Sequence changes in a minibinder against the probable fimbrial chaperone EcpB

The site on EcpB, a probable fimbrial chaperone from Burkholderia, poses a mixed chemical problem. Its strands and loops present backbone groups that need hydrogen-bond partners, interspersed with hydrophobic and charged side chains, and a 70-residue minibinder has to accommodate them together.

Target sequence: MKPLKLLALAAALMGAQHASAIGIGSLTTEMQENEFYVVKQIKNDDSIAKFVSTEVQEITNPRQLNVLHEQKKDVLISPATVFLPPHRTADVKIYYQGKRDDKERYYQLSFIEQAVSSQSNISDGVSLSAKQRIRLSSILVVRPRMIHFKFEHDGNGRVKNIGNTFVHVTATGKCEEKAATEPKACSRSTFLLPGESGDMRKEKGLVSLQGIGVWKGSEYQYFPMNAAPSKVVAK

Starting binder: MTKERRDSLLDSLQDNFAQSNGFGKNNVEIEIPKADADALVASIKKRFPGKKITVLPADDPDYVNIVFVL

Backbone model:
């Protein structure tokens, strides 16, 4: 019979294992106008194998996570469940098969992991199994199948998205820094959903606004403060 | 659950959400034994100050669901 000291050493070594949630990459996944599927890579950085299930629910507003009362099967996930060994990755394909119209749609993607344990590493009833289940939720944005970028600005920091798809907006200027004798150059990024308005002068930490940048897909346009008010349209 | 495992789990969650510049709220739900819940909630509060943490019953009465948004 092995001495008790060897059992204590084995238990100490097993107790040093790290727990890690799966890596799900970006927390906002975009499906572009011309895409009908996207690939999301998930990664298991844990020393324990996991089952990972992926679920989808349509939501009305990603800022509030309000689930629609009626759920349609517009999004298909393949595979819906995957066995993910330690330190390995897997691809999850997410297909859109809903209406091909001018509406932007939002979905909550949920990744549910369950740790898998092996009793082969257990002596005298000590389990390596984590009895936890972790759900990580992220946003899928399906851009309209017919995109109309349309953006207004007043030359004074106020902006409005009057198109049918979200736009990424950057406020460029100077921000307060605790240790600095004067404000430093900075930028603050936000996005505007269809129909939303914003006042970029009010971005957190911004003490002066020098200009506004707008991303319309891959196209960037910059408007310095006091630029003439306009409606900006891109294709 | 040991302190080391709690800290490692929270490190991985922080890494997952460090790249978020997207929309809205990203939900985290952890179903865990009741015996581990108080320590995990305390660690979450320390690591992510100001986050609202909700503890809900789980289907298994020996478990709870810890819910928060990053």
């Amino acid at each position: 019979m092995k001495p008790l000291k060897l059992l204590a050493l084995a238990a100490a070594l097993m107790g040093a294992q790290h727990a890690s949630a799966i890596g799900i990459g970006s927390l906002t996944t975009e499906m572009q106008e011309n895409e009908f599927y996207v690939v999301k890579q998930i990664k298991n950085d844990d020393s324990i194998a996991k089952f990972v299930s992926t679920e989808v629910q349509e939501i009305t507003n990603p800022r509030q996570l309000n689930v629609l009362h009626e759920q349609k099967k517009d999004v298909l996930i393949s595979p819906a469940t995957v066995f993910l060994p330690p330190h390995r990755t897997a691809d999850v394909k997410i297909y859109y098969q809903g209406k091909r119209d001018d509406k932007e749609r939002y979905y909550q993607l949920s990744f549910i992991e369950q740790a898998v344990s092996s009793q082969s590493n257990i002596s005298d009833g000590v389990s390596l199994s984590a009895k936890q289940r972790i759900r990580l939720s992220s946003i899928l944005v399906v851009r309209p199948r017919m995109i109309h970028f349309k953006f207004e600005h007043d030359g004074n920091g106020r902006v409005k998205n009057i198109g049918n798809t979200f736009v990424h907006v950057t406020a460029t200027g100077k921000c307060e820094e605790k240790a600095a004798t004067e404000p430093k150059a900075c930028s603050r990024s936000t996005f505007l959903l269809p129909g939303e308005s914003g006042d970029m002068r009010k971005e957190k930490g911004l003490v002066s606004l020098q200009g506004i940048g707008v991303w319309k897909g891959s196209e960037y346009q910059y408007f310095p403060m006091n630029a003439a008010p306009s409606k900006v349209v891109a294709k | 659950m040991t302190k080391e495992r709690r800290d490692s789990l929270l490190d991985s969650l922080q890494d997952n959400f460090a790249q978020s510049n997207g929309f809205g709220k990203n939900n985290v739900e952890i179903e865990i034994p009741k015996a581990d819940a108080d320590a995990l909630v305390a660690s979450i509060k320390k690591r992510f100050p100001g986050k609202k943490i909700t503890v809900l019953p789980a289907d298994d009465p020996d478990y709870v669901n810890i819910v928060f948004v990053l």

Every structure described here, and every gain, loss or tie, is a computational estimate rather than a measurement. Each trial modifies the parent sequence, meaning the best design so far, and its changes are carried forward only where stated.

Trial 1 makes S12L/K25Y/V28I. Binder S12 hydrogen-bonds to the backbone of target A21, K25 meets target P62 and L65, and V28 rests on target L136. The predicted call is worse. The binder shifts, and although Y25 reaches target R63 and Q64, the bond from position 12 disappears and I28 makes little contact. These losses may outweigh the added packing.

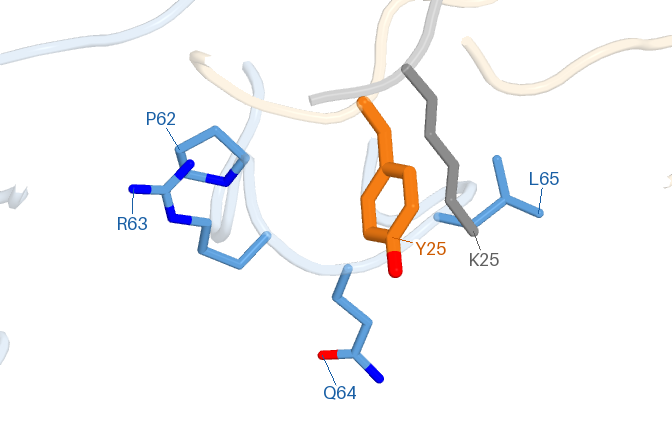
K25Y, with the old side chain in gray, the new one in orange, and target P62, R63, Q64 and L65 in blue. Throughout, dashed lines are the polar contacts of just the one model drawn; the text follows the consensus of the predictions, so the two can differ.

Trial 2 makes L9M/S12N/F23Q. Binder L9 and S12 both touch target A21, while F23 lies in a largely hydrophobic patch that includes target P62, F166, F191 and L193. This form is predicted to perform worse than the parent sequence. Q23 hydrogen-bonds to target E30 but covers less of the patch, plausibly a poor exchange.

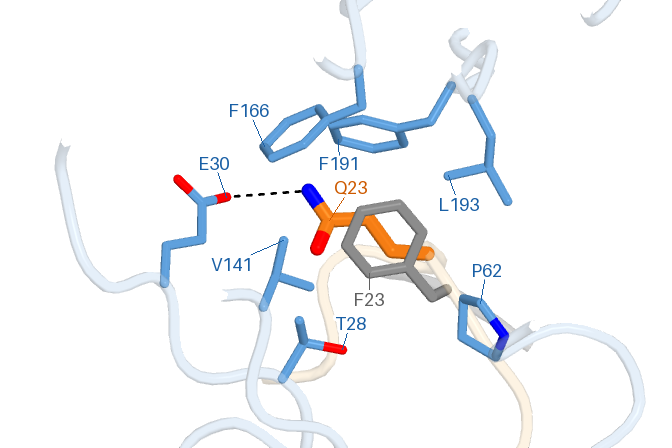
F23Q with target T28, E30, P62, F166, F191 and L193.

Trial 3 makes R5Q/F23P/N27L. Binder R5 touches target A19, F23 occupies the hydrophobic patch, and N27 pairs backbones with target S137. In the model, the binder bearing these changes outperforms the parent sequence and replaces it. Q5 and L27 preserve the earlier contacts, and P23 still meets target P62, F166, F191 and L193. Proline may stiffen the loop while keeping it nonpolar, though its contribution is not isolated.

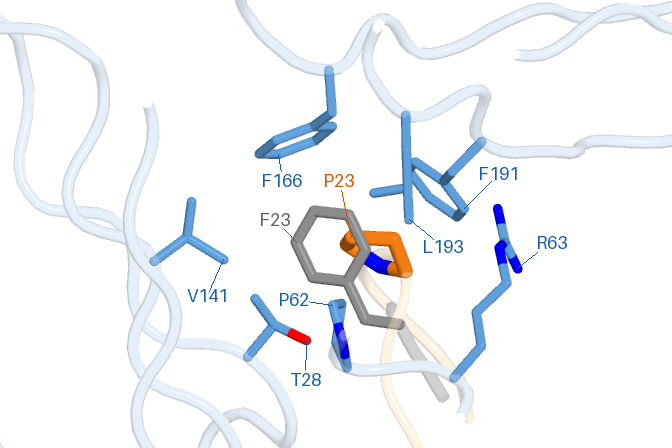
F23P with target T28, P62, F166, F191 and L193.

Trial 4 makes Q5D/E29W/I32T. Binder Q5 touches target A19, E29 forms a salt bridge with target R135, and I32 grazes target Q132. The computed call is no real difference. D5 bonds to the backbone of target H18 and T32 to target Q132, while W29 lies against target R135 without the charge pair. Gains and losses may cancel.

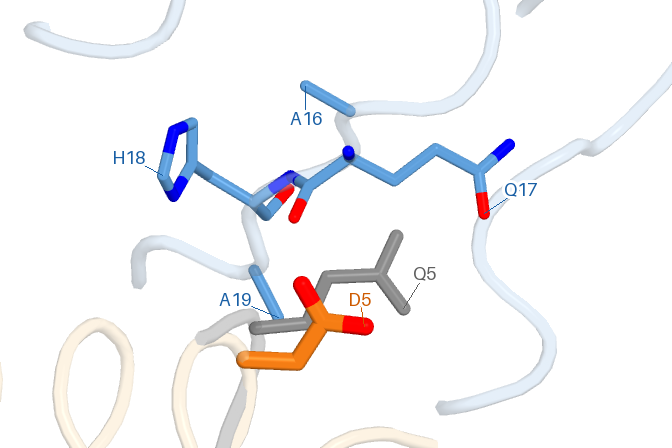
Q5D with target A16, Q17, H18 and A19.

Trial 5 makes S8R/N16Y/G22I. Binder S8 hydrogen-bonds to target A19 and S20, N16 bonds to the backbone of target I22 and I24, and G22 skims target T28 and F191. This form is predicted to perform far worse than the parent sequence. R8 turns to target H18, Y16 retains the backbone bonds, and the new isoleucine meets target F191. Losing the serine's bonds or enlarging three residues at once could be responsible.

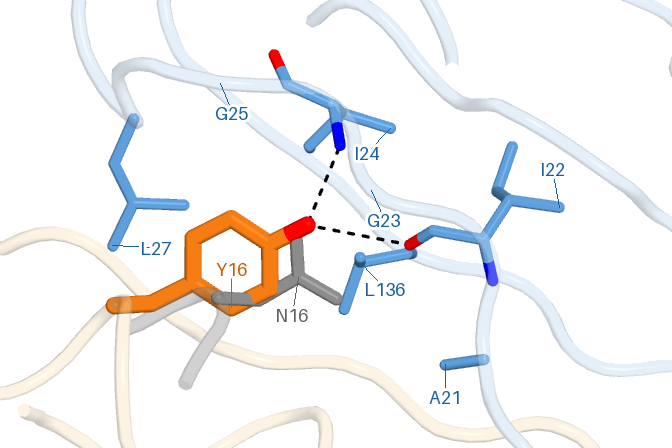
N16Y with target I22, I24, L27 and L136.

Trial 6 makes S8Y/N21S/E29A. Binder S8 bonds to target A19 and S20, N21 bonds to the backbone of target T28, and E29 pairs with target R135. The resulting binder is computed to underperform the parent sequence by a wide margin. Y8 rests on target H18 and S20, S21 makes only faint contact, and A29 cannot form a salt bridge. The combined loss of polar interactions is a likely cause.

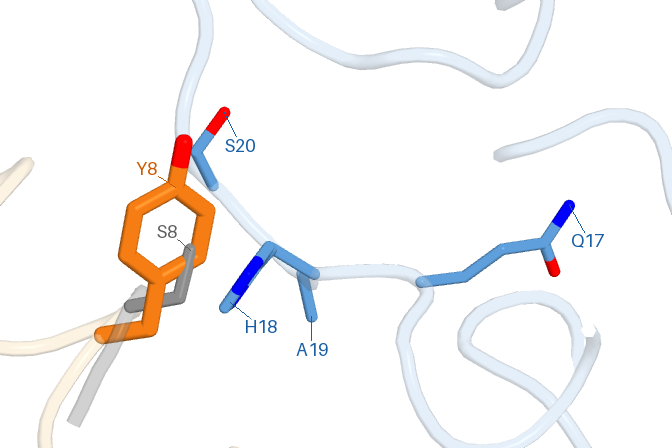
S8Y with target Q17, H18, A19 and S20.

Trial 7 makes Q5R/N21Q/L27P. Binder Q5 touches target A19, N21 bonds to target T28, and L27 pairs backbones with target S137. The predicted call is worse. Q21 now bonds to target T28 through its own backbone, and P27 keeps a bond to target S137. The contacts do not explain the decline, although proline generally suits strands poorly.

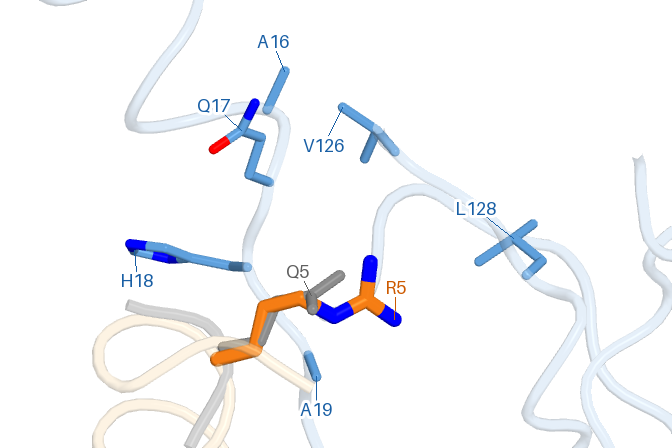
Q5R with target Q17, H18, A19, V126 and L128.

Trial 8 makes S12L/N21F/G24S. Binder S12 and N21 bond to the backbone of target A21 and T28, respectively, and G24 lightly touches target T28, P62 and I139. This form is predicted to perform far worse than the parent sequence. The model cannot place it reliably, so its contacts are unknown, but neither leucine nor phenylalanine can supply a side-chain hydrogen bond.

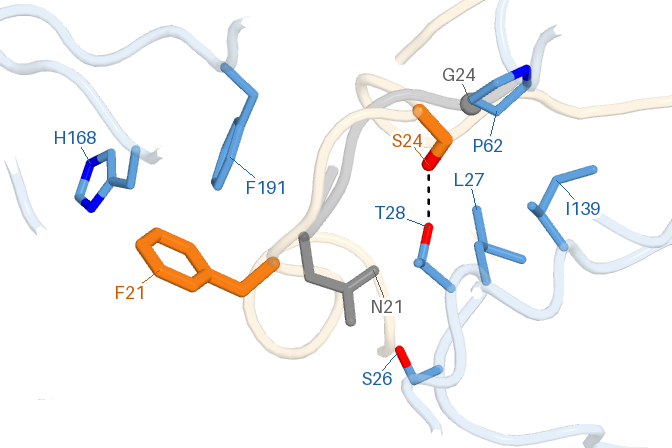
N21F/G24S with target S26, L27, T28, P62 and F191.

Trial 9 makes N16G/P23E/K25M. Binder N16 bonds to target I22 and I24, P23 covers the hydrophobic patch, and K25 shares a backbone bond with target P62. In the model, the binder bearing these changes greatly underperforms the parent sequence. It binds in a different arrangement, with M25 on the patch and E23 almost clear of it, suggesting that this surface disfavors a charged group.

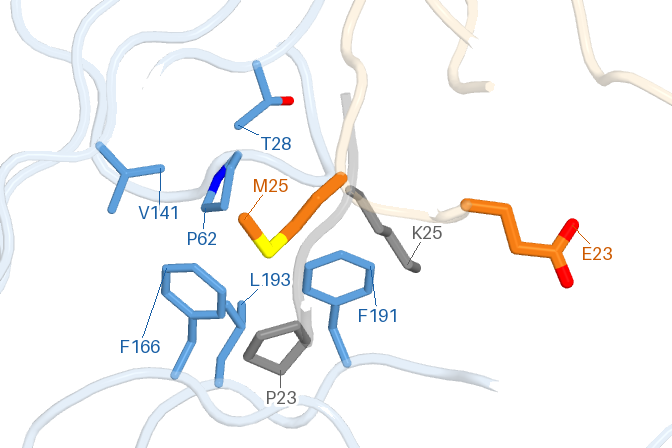
P23E/K25M with target P62, F166, F191 and L193, the old binder overlaid on the new pose.

Trial 10 makes the single change G22D. Binder G22 has only glancing contact with target T28 and F191. The computed call is better, and this variant becomes the parent sequence. D22 hydrogen-bonds to target S26 and T28 and to the backbone of target L27 and T28, while P23 trades target F166 and L193 for H168, S189 and T190. A carboxylate accepts bonds from hydroxyls and backbone amides, which probably anchors the loop.

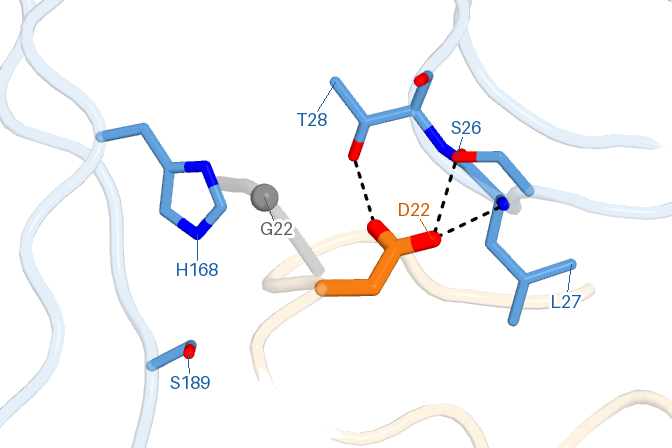
G22D with target S26, L27, T28, H168 and S189, the old binder overlaid on the new pose.

Trial 11 makes Q5F/F17S/D22N. Binder Q5 touches target A19, F17 grazes target L27, and D22 holds its hydrogen-bond network. This form is predicted to perform far worse than the parent sequence. The binder shifts, N22 merely rests on target T28, and P23 loses its recently added contacts. Loss of the network probably contributes, though removing the bulk of F17 may also matter.

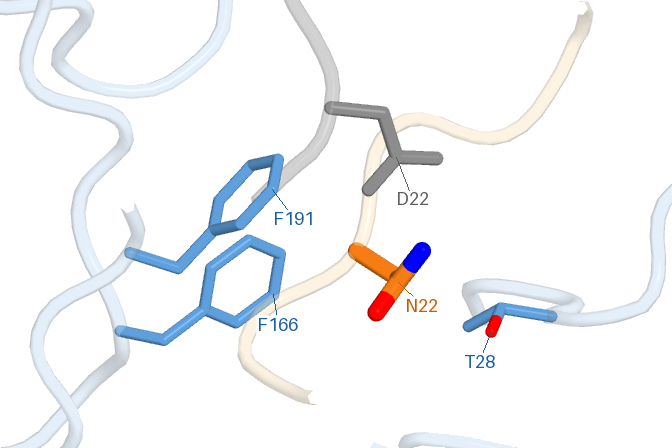
D22N with target T28, F166 and F191, the old binder overlaid on the new pose.

Trial 12 makes Y63Q. Binder Y63 just reaches target K131. The binder bearing Y63Q is predicted to perform like the parent sequence. Q63 makes the same marginal contact, which suggests that the ring adds little here.

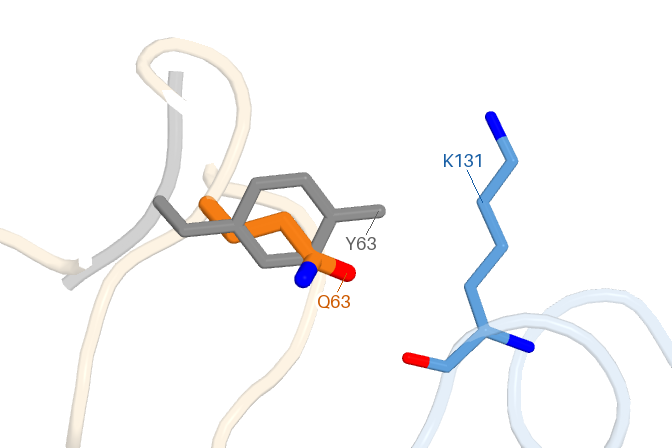
Y63Q with target K131.

Trial 13 makes D22G/N26L/E31L. Binder D22 bonds to target S26, L27 and T28, N26 rests on target L27, and E31 forms a salt bridge with target R133. The predicted call is better, and all three changes enter the parent sequence. The aspartate network and that salt bridge vanish, but L26 spans target L27 and L136, L31 lies along target R133, and binder Q19 gains a backbone bond to target L27. Nonpolar packing and the new bond may more than repay the losses.

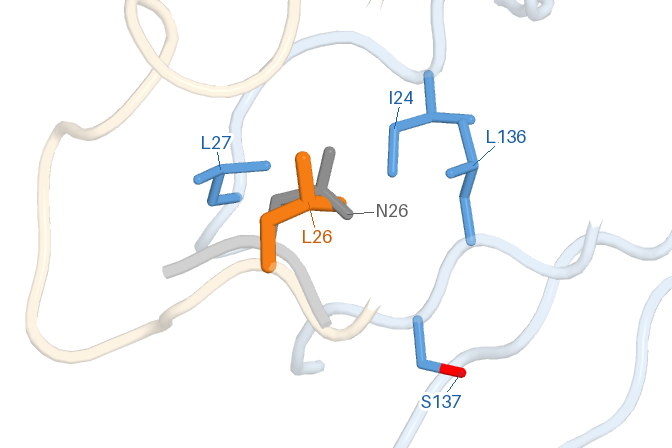
N26L with target I24, L27, L136 and S137.

Trial 14 makes L27N/V28Y/E29D. Binder L27 now contacts target L65, N66 and S137, V28 meets target L136, and E29 touches target V67 while pairing with target R135. This form is computed to perform far worse than the parent sequence. Backbone pairing survives, but N27 packs less widely, D29 loses both target V67 and the salt bridge, and L26 leaves target L136. Aspartate may be too short, and Y28 may crowd L26.

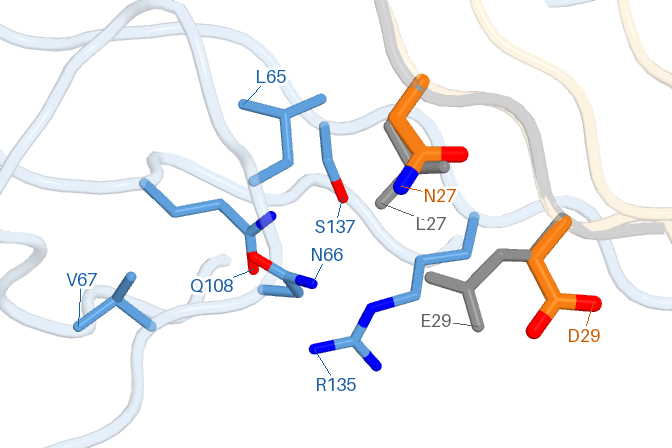
L27N/E29D with target L65, N66, V67, R135 and S137.

Trial 15 makes Q5R/N21E/L31N. Binder Q5 touches target A19, N21 now only skims the target, and L31 lies along target R133. In the model, the binder bearing these changes performs like the parent sequence. R5 adds a bond to target Q17, and N31 keeps the leucine's contacts, so position 31 apparently need not be hydrophobic.

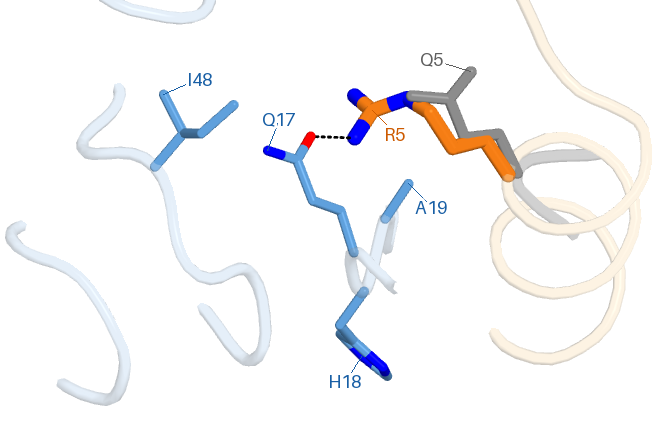
Q5R with target Q17, H18, A19 and I48.

Trial 16 makes L13I/N16L/Y63W. Binder L13 grazes target A21 and L136, N16 bonds to target I22 and I24, and Y63 rests on target K131. The predicted call is no real difference. L16 settles against target G23, I24 and L136, and W63 extends to target Q132. Added packing may offset the lost hydrogen bonds.

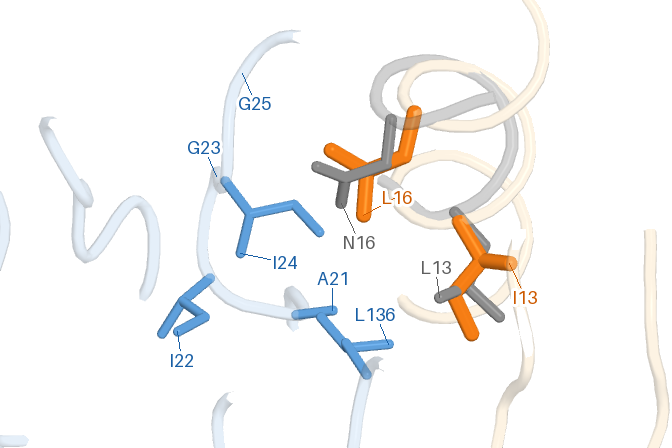
L13I/N16L with target A21, I22, G23, I24 and L136.

Trial 17 makes Y63F. Binder Y63 lies against target K131. This form is predicted to perform on a par with the parent sequence. F63 keeps the contact, so the hydroxyl appears dispensable.

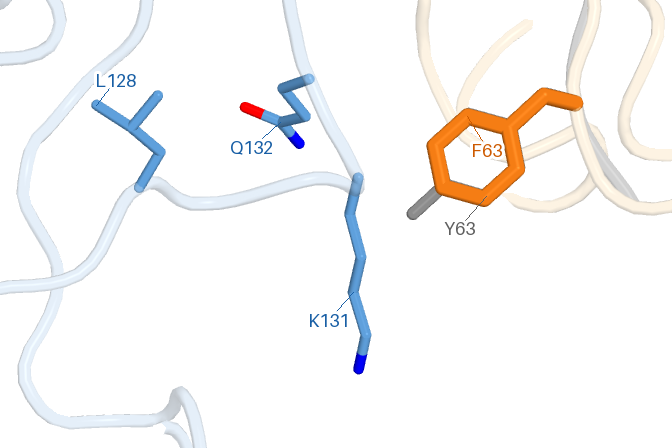
Y63F with target L128, K131 and Q132.

The best design overall comes from trial 13 and differs from the start by R5Q/F23P/N26L/N27L/E31L. It ranks far above the starting binder in the predictions, and its interface is modelled with confidence.

Final binder: MTKEQRDSLLDSLQDNFAQSNGPGKLLVEILIPKADADALVASIKKRFPGKKITVLPADDPDYVNIVFVL

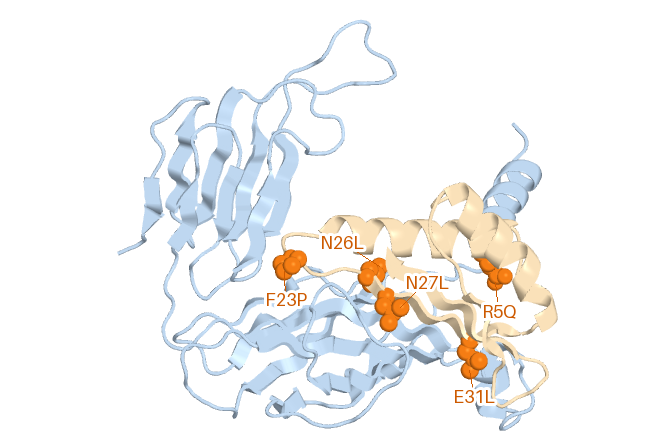
The final complex, with the target in pale blue, the binder in pale orange, and side chains that differ from the start as orange spheres.

The predictions favor a binder whose first strand pairs backbones with target S137, R135 and R133 through positions 27, 29 and 31. The preferred strand has leucines at 26 and 27 and valine at 28, covering target L27, L65 and L136. Position 29 appears to need a long side chain against target R135: glutamate supplies a salt bridge, and tryptophan is tolerated. In the preceding loop, the predictions favor a nonpolar residue at 23, here proline, against target F166, F191 and L193. Aspartate at 22 is the only change with an isolated predicted benefit, although the best design has glycine there and aspartate is untested alongside L26.

Along the helix, the predictions favor small polar residues at binder positions 8 and 12, facing target S20 and A21, and accept either asparagine or leucine at 16. Positions 5, 31 and 63 appear permissive. Because most changes come in groups, the features to avoid are inferences: larger residues at 8 and 12, polar or charged residues at 23, proline at 27, and short side chains at 29.